User: An exposed phenylalanine sits beside two leucines on my target, an HPr domain-containing protein from unclassified Lachnospiraceae. How does my 78-residue minibinder meet this site?

Target: MKSVNIVLNSIEKANNFVRDMGSIEGNAVISFGRYYINAKSLLGVFSLDLTKPLELESGNWKEEYDVLVHKYMTDCKERK

Starting binder: SKEEEKQDVKQVRKVVEEAKEFVEFVRKNGTGVSPEFLKKLLGKPIEFLEMLIEQNKHNPILARFYRRQKEEVEELMQ

In silico complex, binder last:
Amino acid sequence: MKSVNIVLNSIEKANNFVRDMGSIEGNAVISFGRYYINAKSLLGVFSLDLTKPLELESGNWKEEYDVLVHKYMTDCKERK
Amino acid sequence: SKEEEKQDVKQVRKVVEEAKEFVEFVRKNGTGVSPEFLKKLLGKPIEFLEMLIEQNKHNPILARFYRRQKEEVEELMQ
């Protein structure tokens, strides 16, 4: 199981993310509190509060997915 | 590019179909999903389609396609 934090704070970014998730094998879910959303579903992703960090989880993670996901990973608290 | 257009069309078809299936499920099963939740859920697909209409305003065929899809989502909210 791999888990990373992502931010999808625009419609364009969310669309690009779901497109990228559609290209990977296996399941990918976003958890926010007690909710689990299919990361491959644009409607599902749109249902989330996109202004906040989200947790992306997948059980069948491949190393090439790290490059794909890195552009959505951000740490707003470290910016000055 | 032609590949990016095909991918966007595919994404639009998928999100509209998912919206139709969700609304149909709610209506058939009487889940008690509030009108406010449906409005919030379908508002984002509408914003996405509005973005695509603007980005493709110089391609009348594609802009018209996205506008029709937006109308379909809006009808689900009624």

Model: The binder uses two helices. In helix 2, Lys44, Pro45 and Phe48 gather around that phenylalanine, target Phe46. In helix 1, Val15 rests against target Leu42 and Leu43, while polar side chains reach target Asn15, Arg19, Lys40 and Ser41.

These structures and all effects on binding are computed predictions, not measurements. Each trial mutates the template, meaning the best design so far, and is compared with it.

User: What does T31I do to the binder?

Model: Computed binding goes up sharply, and the mutation enters the template. Position 31 lies in a loop, where neither threonine nor the more hydrophobic isoleucine keeps in touch with the target. The contacts do not explain the gain.

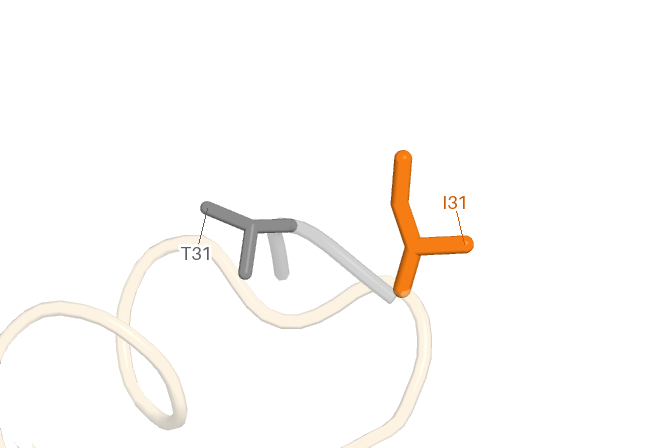
T31I, with the old binder laid onto the new pose, the old side chain gray and the new one orange; target residues, blue in close-ups, are too distant to be drawn here. Only one of the repeated predictions is pictured each time, with dashes for its possible hydrogen bonds; the description keeps to bonds found in a majority of the models.

User: What about Q11L, in helix 1?

Model: It is predicted to diminish binding greatly, so Gln11 stays. The glutamine hydrogen-bonds to both the side chain and the backbone of target Asn15 and lies against target Val18 and Leu42. With leucine, the binder cannot be placed reliably. Leucine has no amide to make those bonds, which probably accounts for the loss.

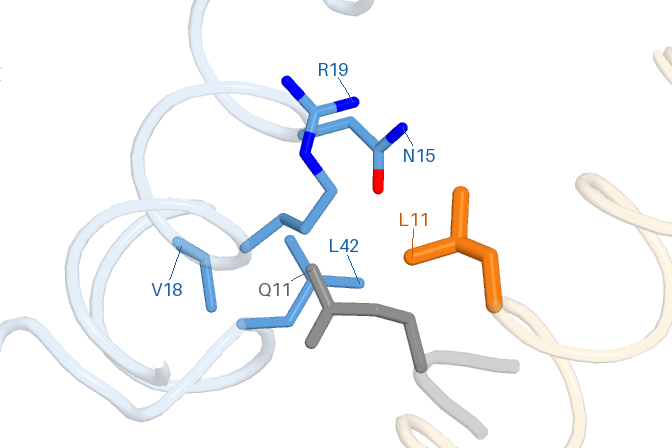
Q11L, shown with target Asn15, Val18, Arg19 and Leu42.

User: How does G32H fare?

Model: Computed binding is essentially unchanged, and the template keeps Gly32. Histidine adds a ring where this loop had no side chain, but neither residue makes a lasting contact with the target.

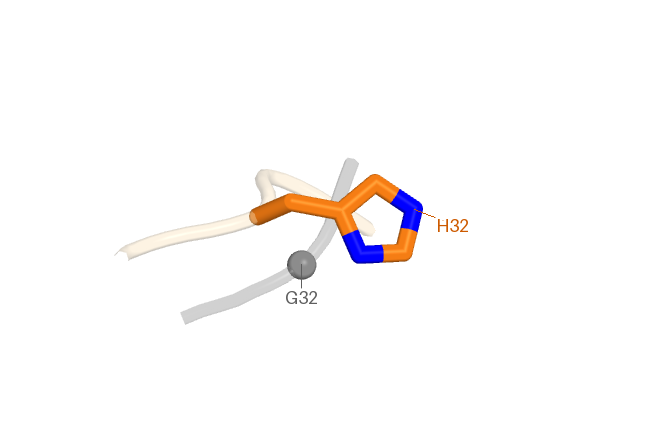
G32H, with the old binder laid onto the new pose and no target residue near enough to draw.

User: And E3L, near the start of helix 1?

Model: This mutation is predicted to boost binding, and it joins T31I in the template. Neither Glu3 nor Leu3 steadily touches the target, although binder Met51 gains a contact with target Ile11 elsewhere. Leucine suits helices and might subtly alter how the binder sits, but any such effect is indirect.

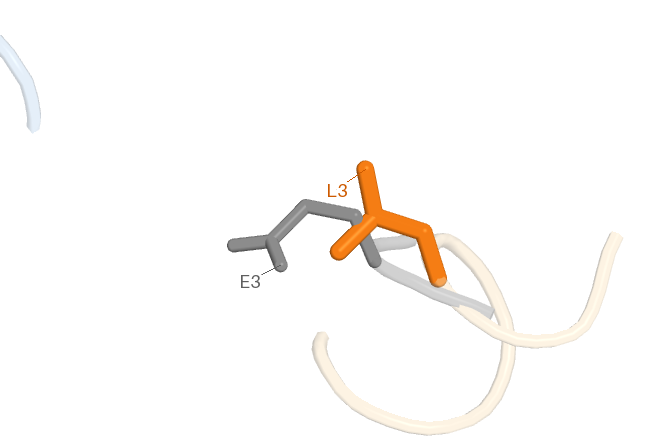
E3L, with no target residue close enough to appear.

User: What happens with F48N, in helix 2?

Model: Computed binding goes down steeply, so Phe48 is retained. Its ring spans target Ile11, Asn15, Leu42 and Phe46, bridging two helices of the target. The asparagine variant yields no dependable arrangement of the complex. A small polar amide presumably cannot cover this broad, mostly hydrophobic surface.

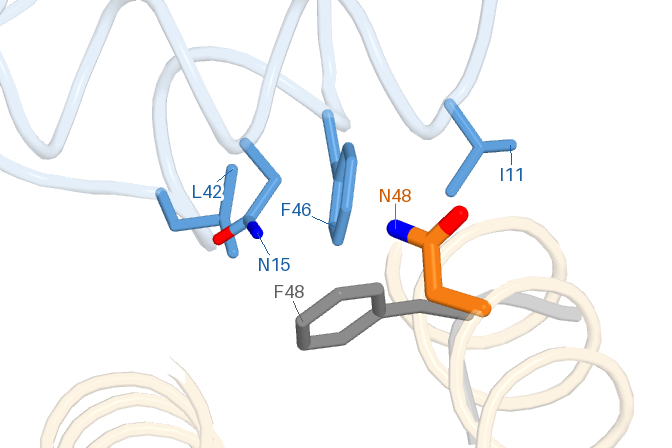
F48N laid onto the earlier design's pose, with target Ile11, Asn15, Leu42 and Phe46.

User: What comes of V15I, in helix 1?

Model: Computed binding goes down by a large margin, and Val15 stays. In the template, valine touches target Leu42. Isoleucine reaches Leu43 and Phe46 as well, while binder Met51 loses target Ile11. The extra carbon may crowd a close fit and shift the binder, so touching more of the target need not mean fitting it better.

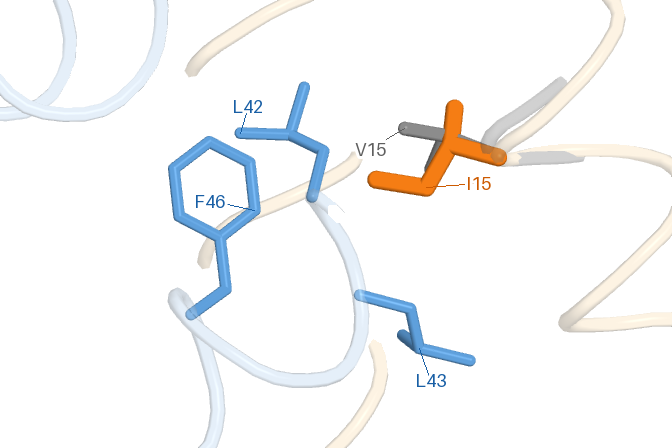
V15I beside target Leu42, Leu43 and Phe46.

User: How about P45R, in helix 2?

Model: Arginine is predicted to diminish binding severely and is not carried forward. Pro45 sits against the ring of target Phe46, whereas the variant has no trustworthy placement on the target. A long, charged side chain seems poorly suited to this nonpolar spot.

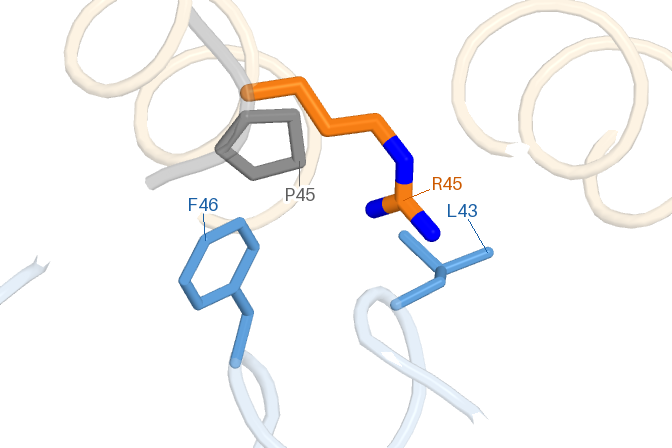
P45R laid onto the earlier design's pose, with target Leu43 and Phe46.

User: And P45F, at the same position?

Model: Computed binding again goes down sharply, leaving the template as it is. Phenylalanine still meets target Phe46. Binder Leu41 gains contacts with target Phe46 and Ser47, and binder Lys44 gains a hydrogen bond to the Phe46 backbone. However, binder Glu18, Lys44 and Met51 lose their contacts with target Leu43, Leu50 and Ile11, respectively. That reshuffling suggests the ring is too bulky to fit without disturbing its surroundings.

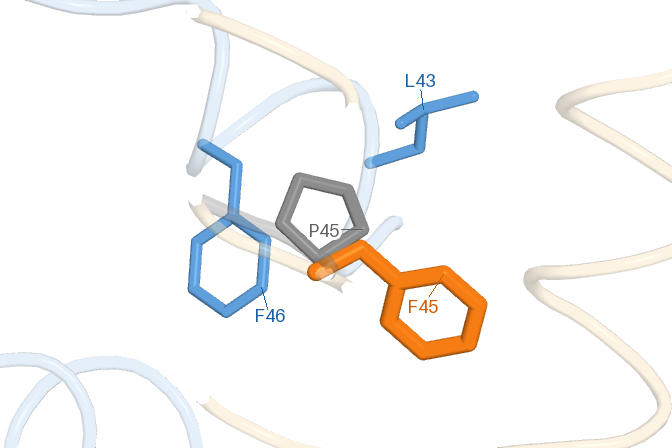
P45F, shown with target Leu43 and Phe46.

User: Back at position 15, what does V15T do?

Model: Computed binding holds about level, so the template keeps valine. Threonine touches target Leu43 in place of Leu42, binder Gln11 picks up target Val18, and binder Met51 loses target Ile11. Threonine has roughly valine's shape, with a hydroxyl replacing a methyl. Taken with V15I, this suggests that size matters more here than strict hydrophobicity.

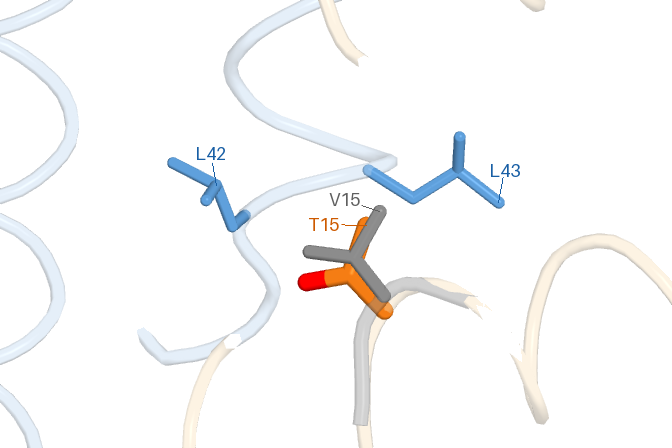
V15T next to target Leu42 and Leu43.

User: What is the effect of Q55L, in helix 2?

Model: It is predicted to diminish binding, and Gln55 remains. Glutamine only grazes target Glu12, and leucine has no persistent target contact. Elsewhere, binder Gln11 trades target Leu42 for Arg19, binder Val15 gains target Leu43 and Phe46, and binder Met51 loses target Ile11. A polar residue may suit this charged edge better, though so faint a contact is thin evidence.

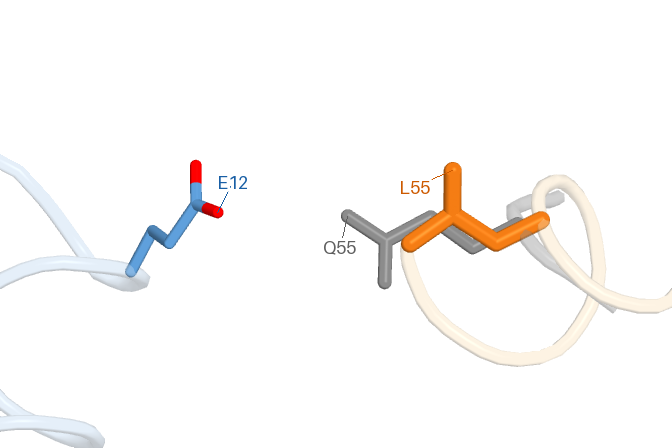
Q55L, shown with target Glu12.

User: How does A19V, in helix 1, turn out?

Model: Computed binding goes down a long way, so alanine stays. Ala19 just brushes target Leu43, and with valine the binder's position becomes uncertain. There may be room for little more than a methyl group here, either against the target or within the binder.

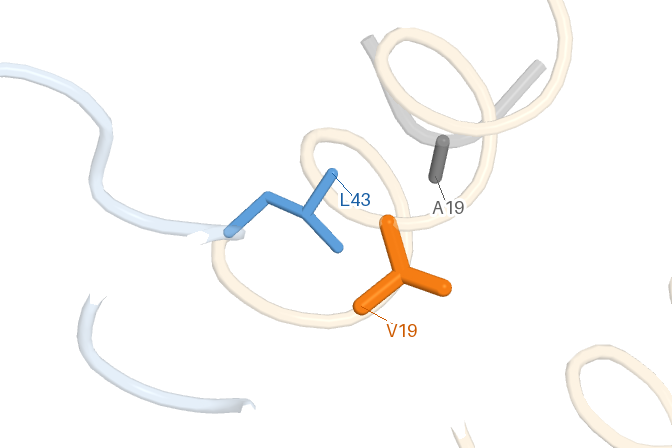
A19V beside target Leu43.

User: And A19L?

Model: Leucine, too, is predicted to diminish binding greatly, and the template is unchanged. In place of alanine's light touch on target Leu43, there is again no reliable model of the complex. Leucine favors helices more than valine does, so bulk is the likelier problem shared by the two.

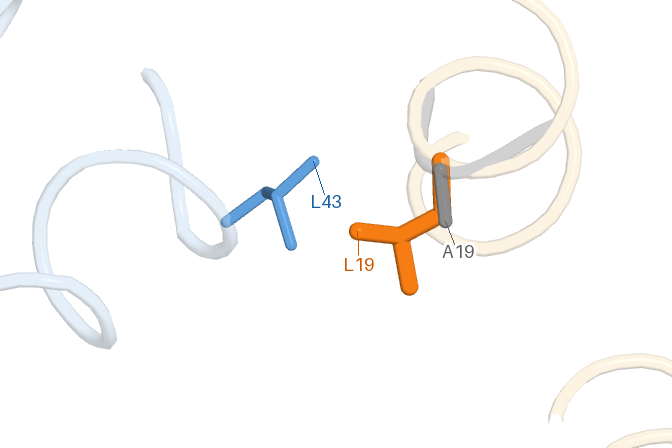
A19L laid onto the earlier design's pose, with target Leu43.

User: What does the trial of P45V show?

Model: Computed binding goes up, and the template now carries E3L/T31I/P45V. Valine keeps proline's contact with target Phe46. Binder Glu4 now lies against target Arg19 and forms a salt bridge with it, binder Gln11 gains target Val18, and binder Lys44 loses target Leu50.

Unlike arginine or phenylalanine, valine is close to proline in size. It also supplies the backbone NH that proline lacks, so it may allow a more regular helix while preserving a compact nonpolar contact.

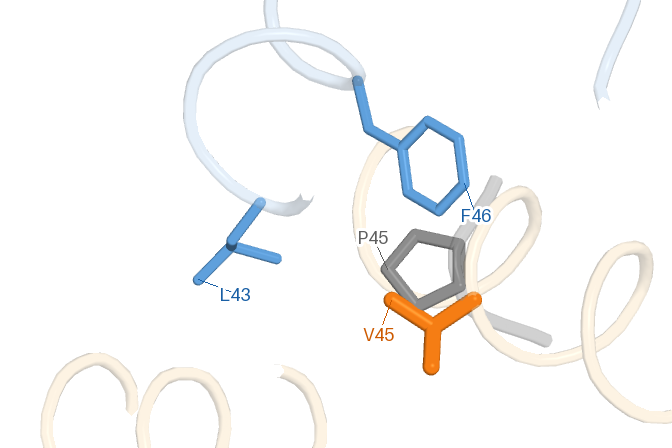
P45V, shown with target Leu43 and Phe46.

User: What does Q11L do on this template?

Model: As before, computed binding goes down heavily, and Gln11 is kept. This time the variant's contacts can be read: leucine touches target Val18 and Arg19, but gives up glutamine's hydrogen bond to Asn15 and its contact with Leu42. Nonpolar contact apparently cannot substitute for the amide's polar bonding.

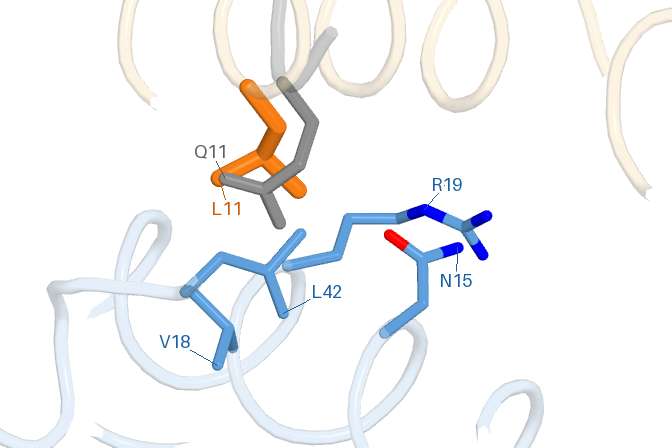
Q11L among target Asn15, Val18, Arg19 and Leu42.

User: What about E5D, in helix 1?

Model: There is no appreciable change in computed binding, so Glu5 stays. Neither acidic side chain engages the target steadily. Neighboring binder Glu4 loses its contact and salt bridge with target Arg19, which suggests that this pairing is dispensable and is unlikely to explain the gain from P45V.

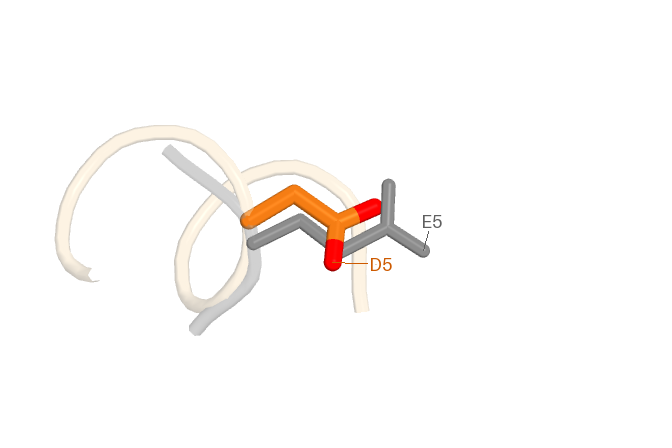
E5D, with no target residue near enough to draw.

User: And H58N?

Model: Predicted binding stays about the same, and the template retains His58. This loop position makes no sustained target contact as either histidine or asparagine, consistent with a neutral exchange of polar residues.

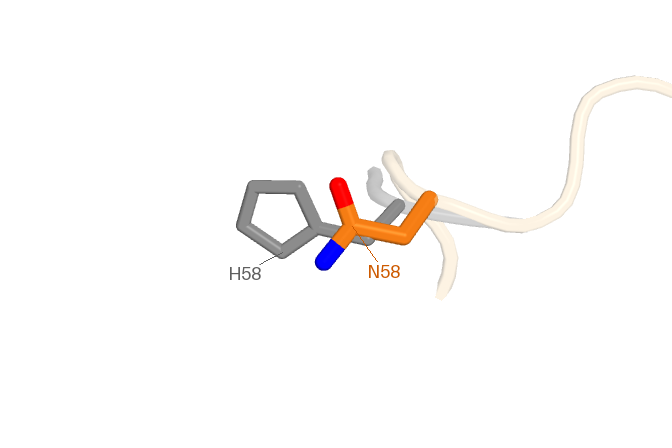
H58N, with no target residue close enough to be shown.

User: What happens with E18K, in helix 1?

Model: The mutation is predicted to diminish binding drastically, so Glu18 stays. Glutamate hydrogen-bonds to target Ser41 and rests against Leu43, while the lysine variant cannot be positioned with confidence. Lysine reverses the charge and its side chain cannot accept a hydrogen bond from serine, and either change could underlie the loss.

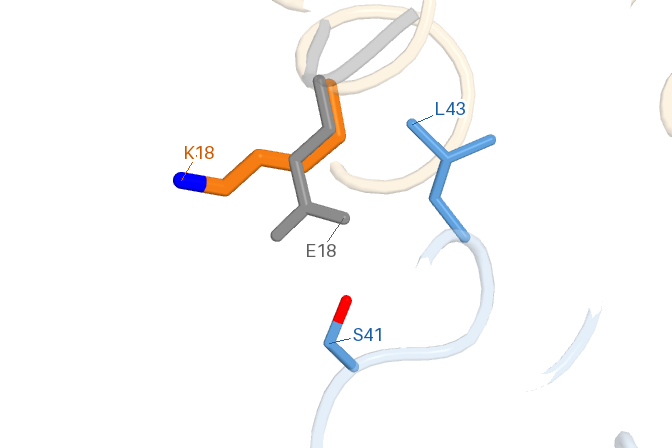
E18K laid onto the earlier design's pose, with target Ser41 and Leu43.

User: Which design comes out best overall?

Model: The one carrying E3L/T31I/P45V. Its computed binding is far above that of the starting binder, and its interface is predicted with confidence.

Final binder: SKLEEKQDVKQVRKVVEEAKEFVEFVRKNGIGVSPEFLKKLLGKVIEFLEMLIEQNKHNPILARFYRRQKEEVEELMQ

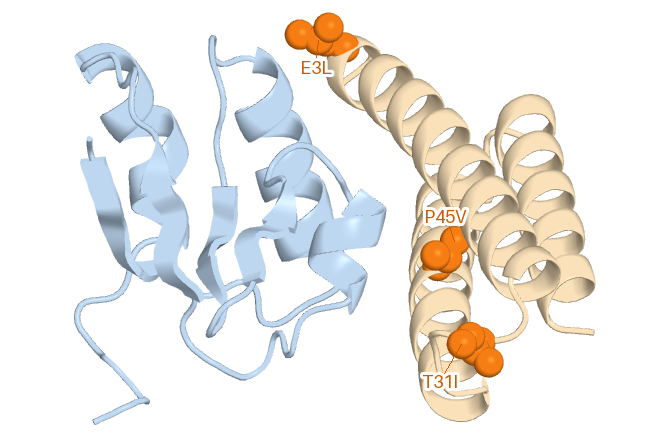
The whole final complex, with the target pale blue, the binder pale orange and the side chains changed by E3L/T31I/P45V as orange spheres.

User: So what does this target want from a binder?

Model: The predictions favor a closely fitted nonpolar cover over target Ile11, Leu42, Leu43 and Phe46. On the binder, that means a large aromatic residue at 48, a compact nonpolar one at 45, preferably valine, a valine-sized one at 15 and alanine at 19. Binder Phe37, Leu41, Lys44 and Met51 extend the interface, though no trial tests them.

Beside this patch, the predictions favor hydrogen-bonding partners: binder Gln11 for target Asn15 and binder Glu18 for target Ser41. Binder Asp8 pairs with target Arg19 and binder Lys14 with the backbone of target Lys40, both also untested. Away from the interface, binder Ile31 and Leu3 raise computed binding for reasons the contacts leave open.

The changes to avoid, by these predictions, are extra bulk at 15 or 19, a large side chain at 45, a small polar one at 48, leucine in place of glutamine at 11 or 55, and charge reversal at 18.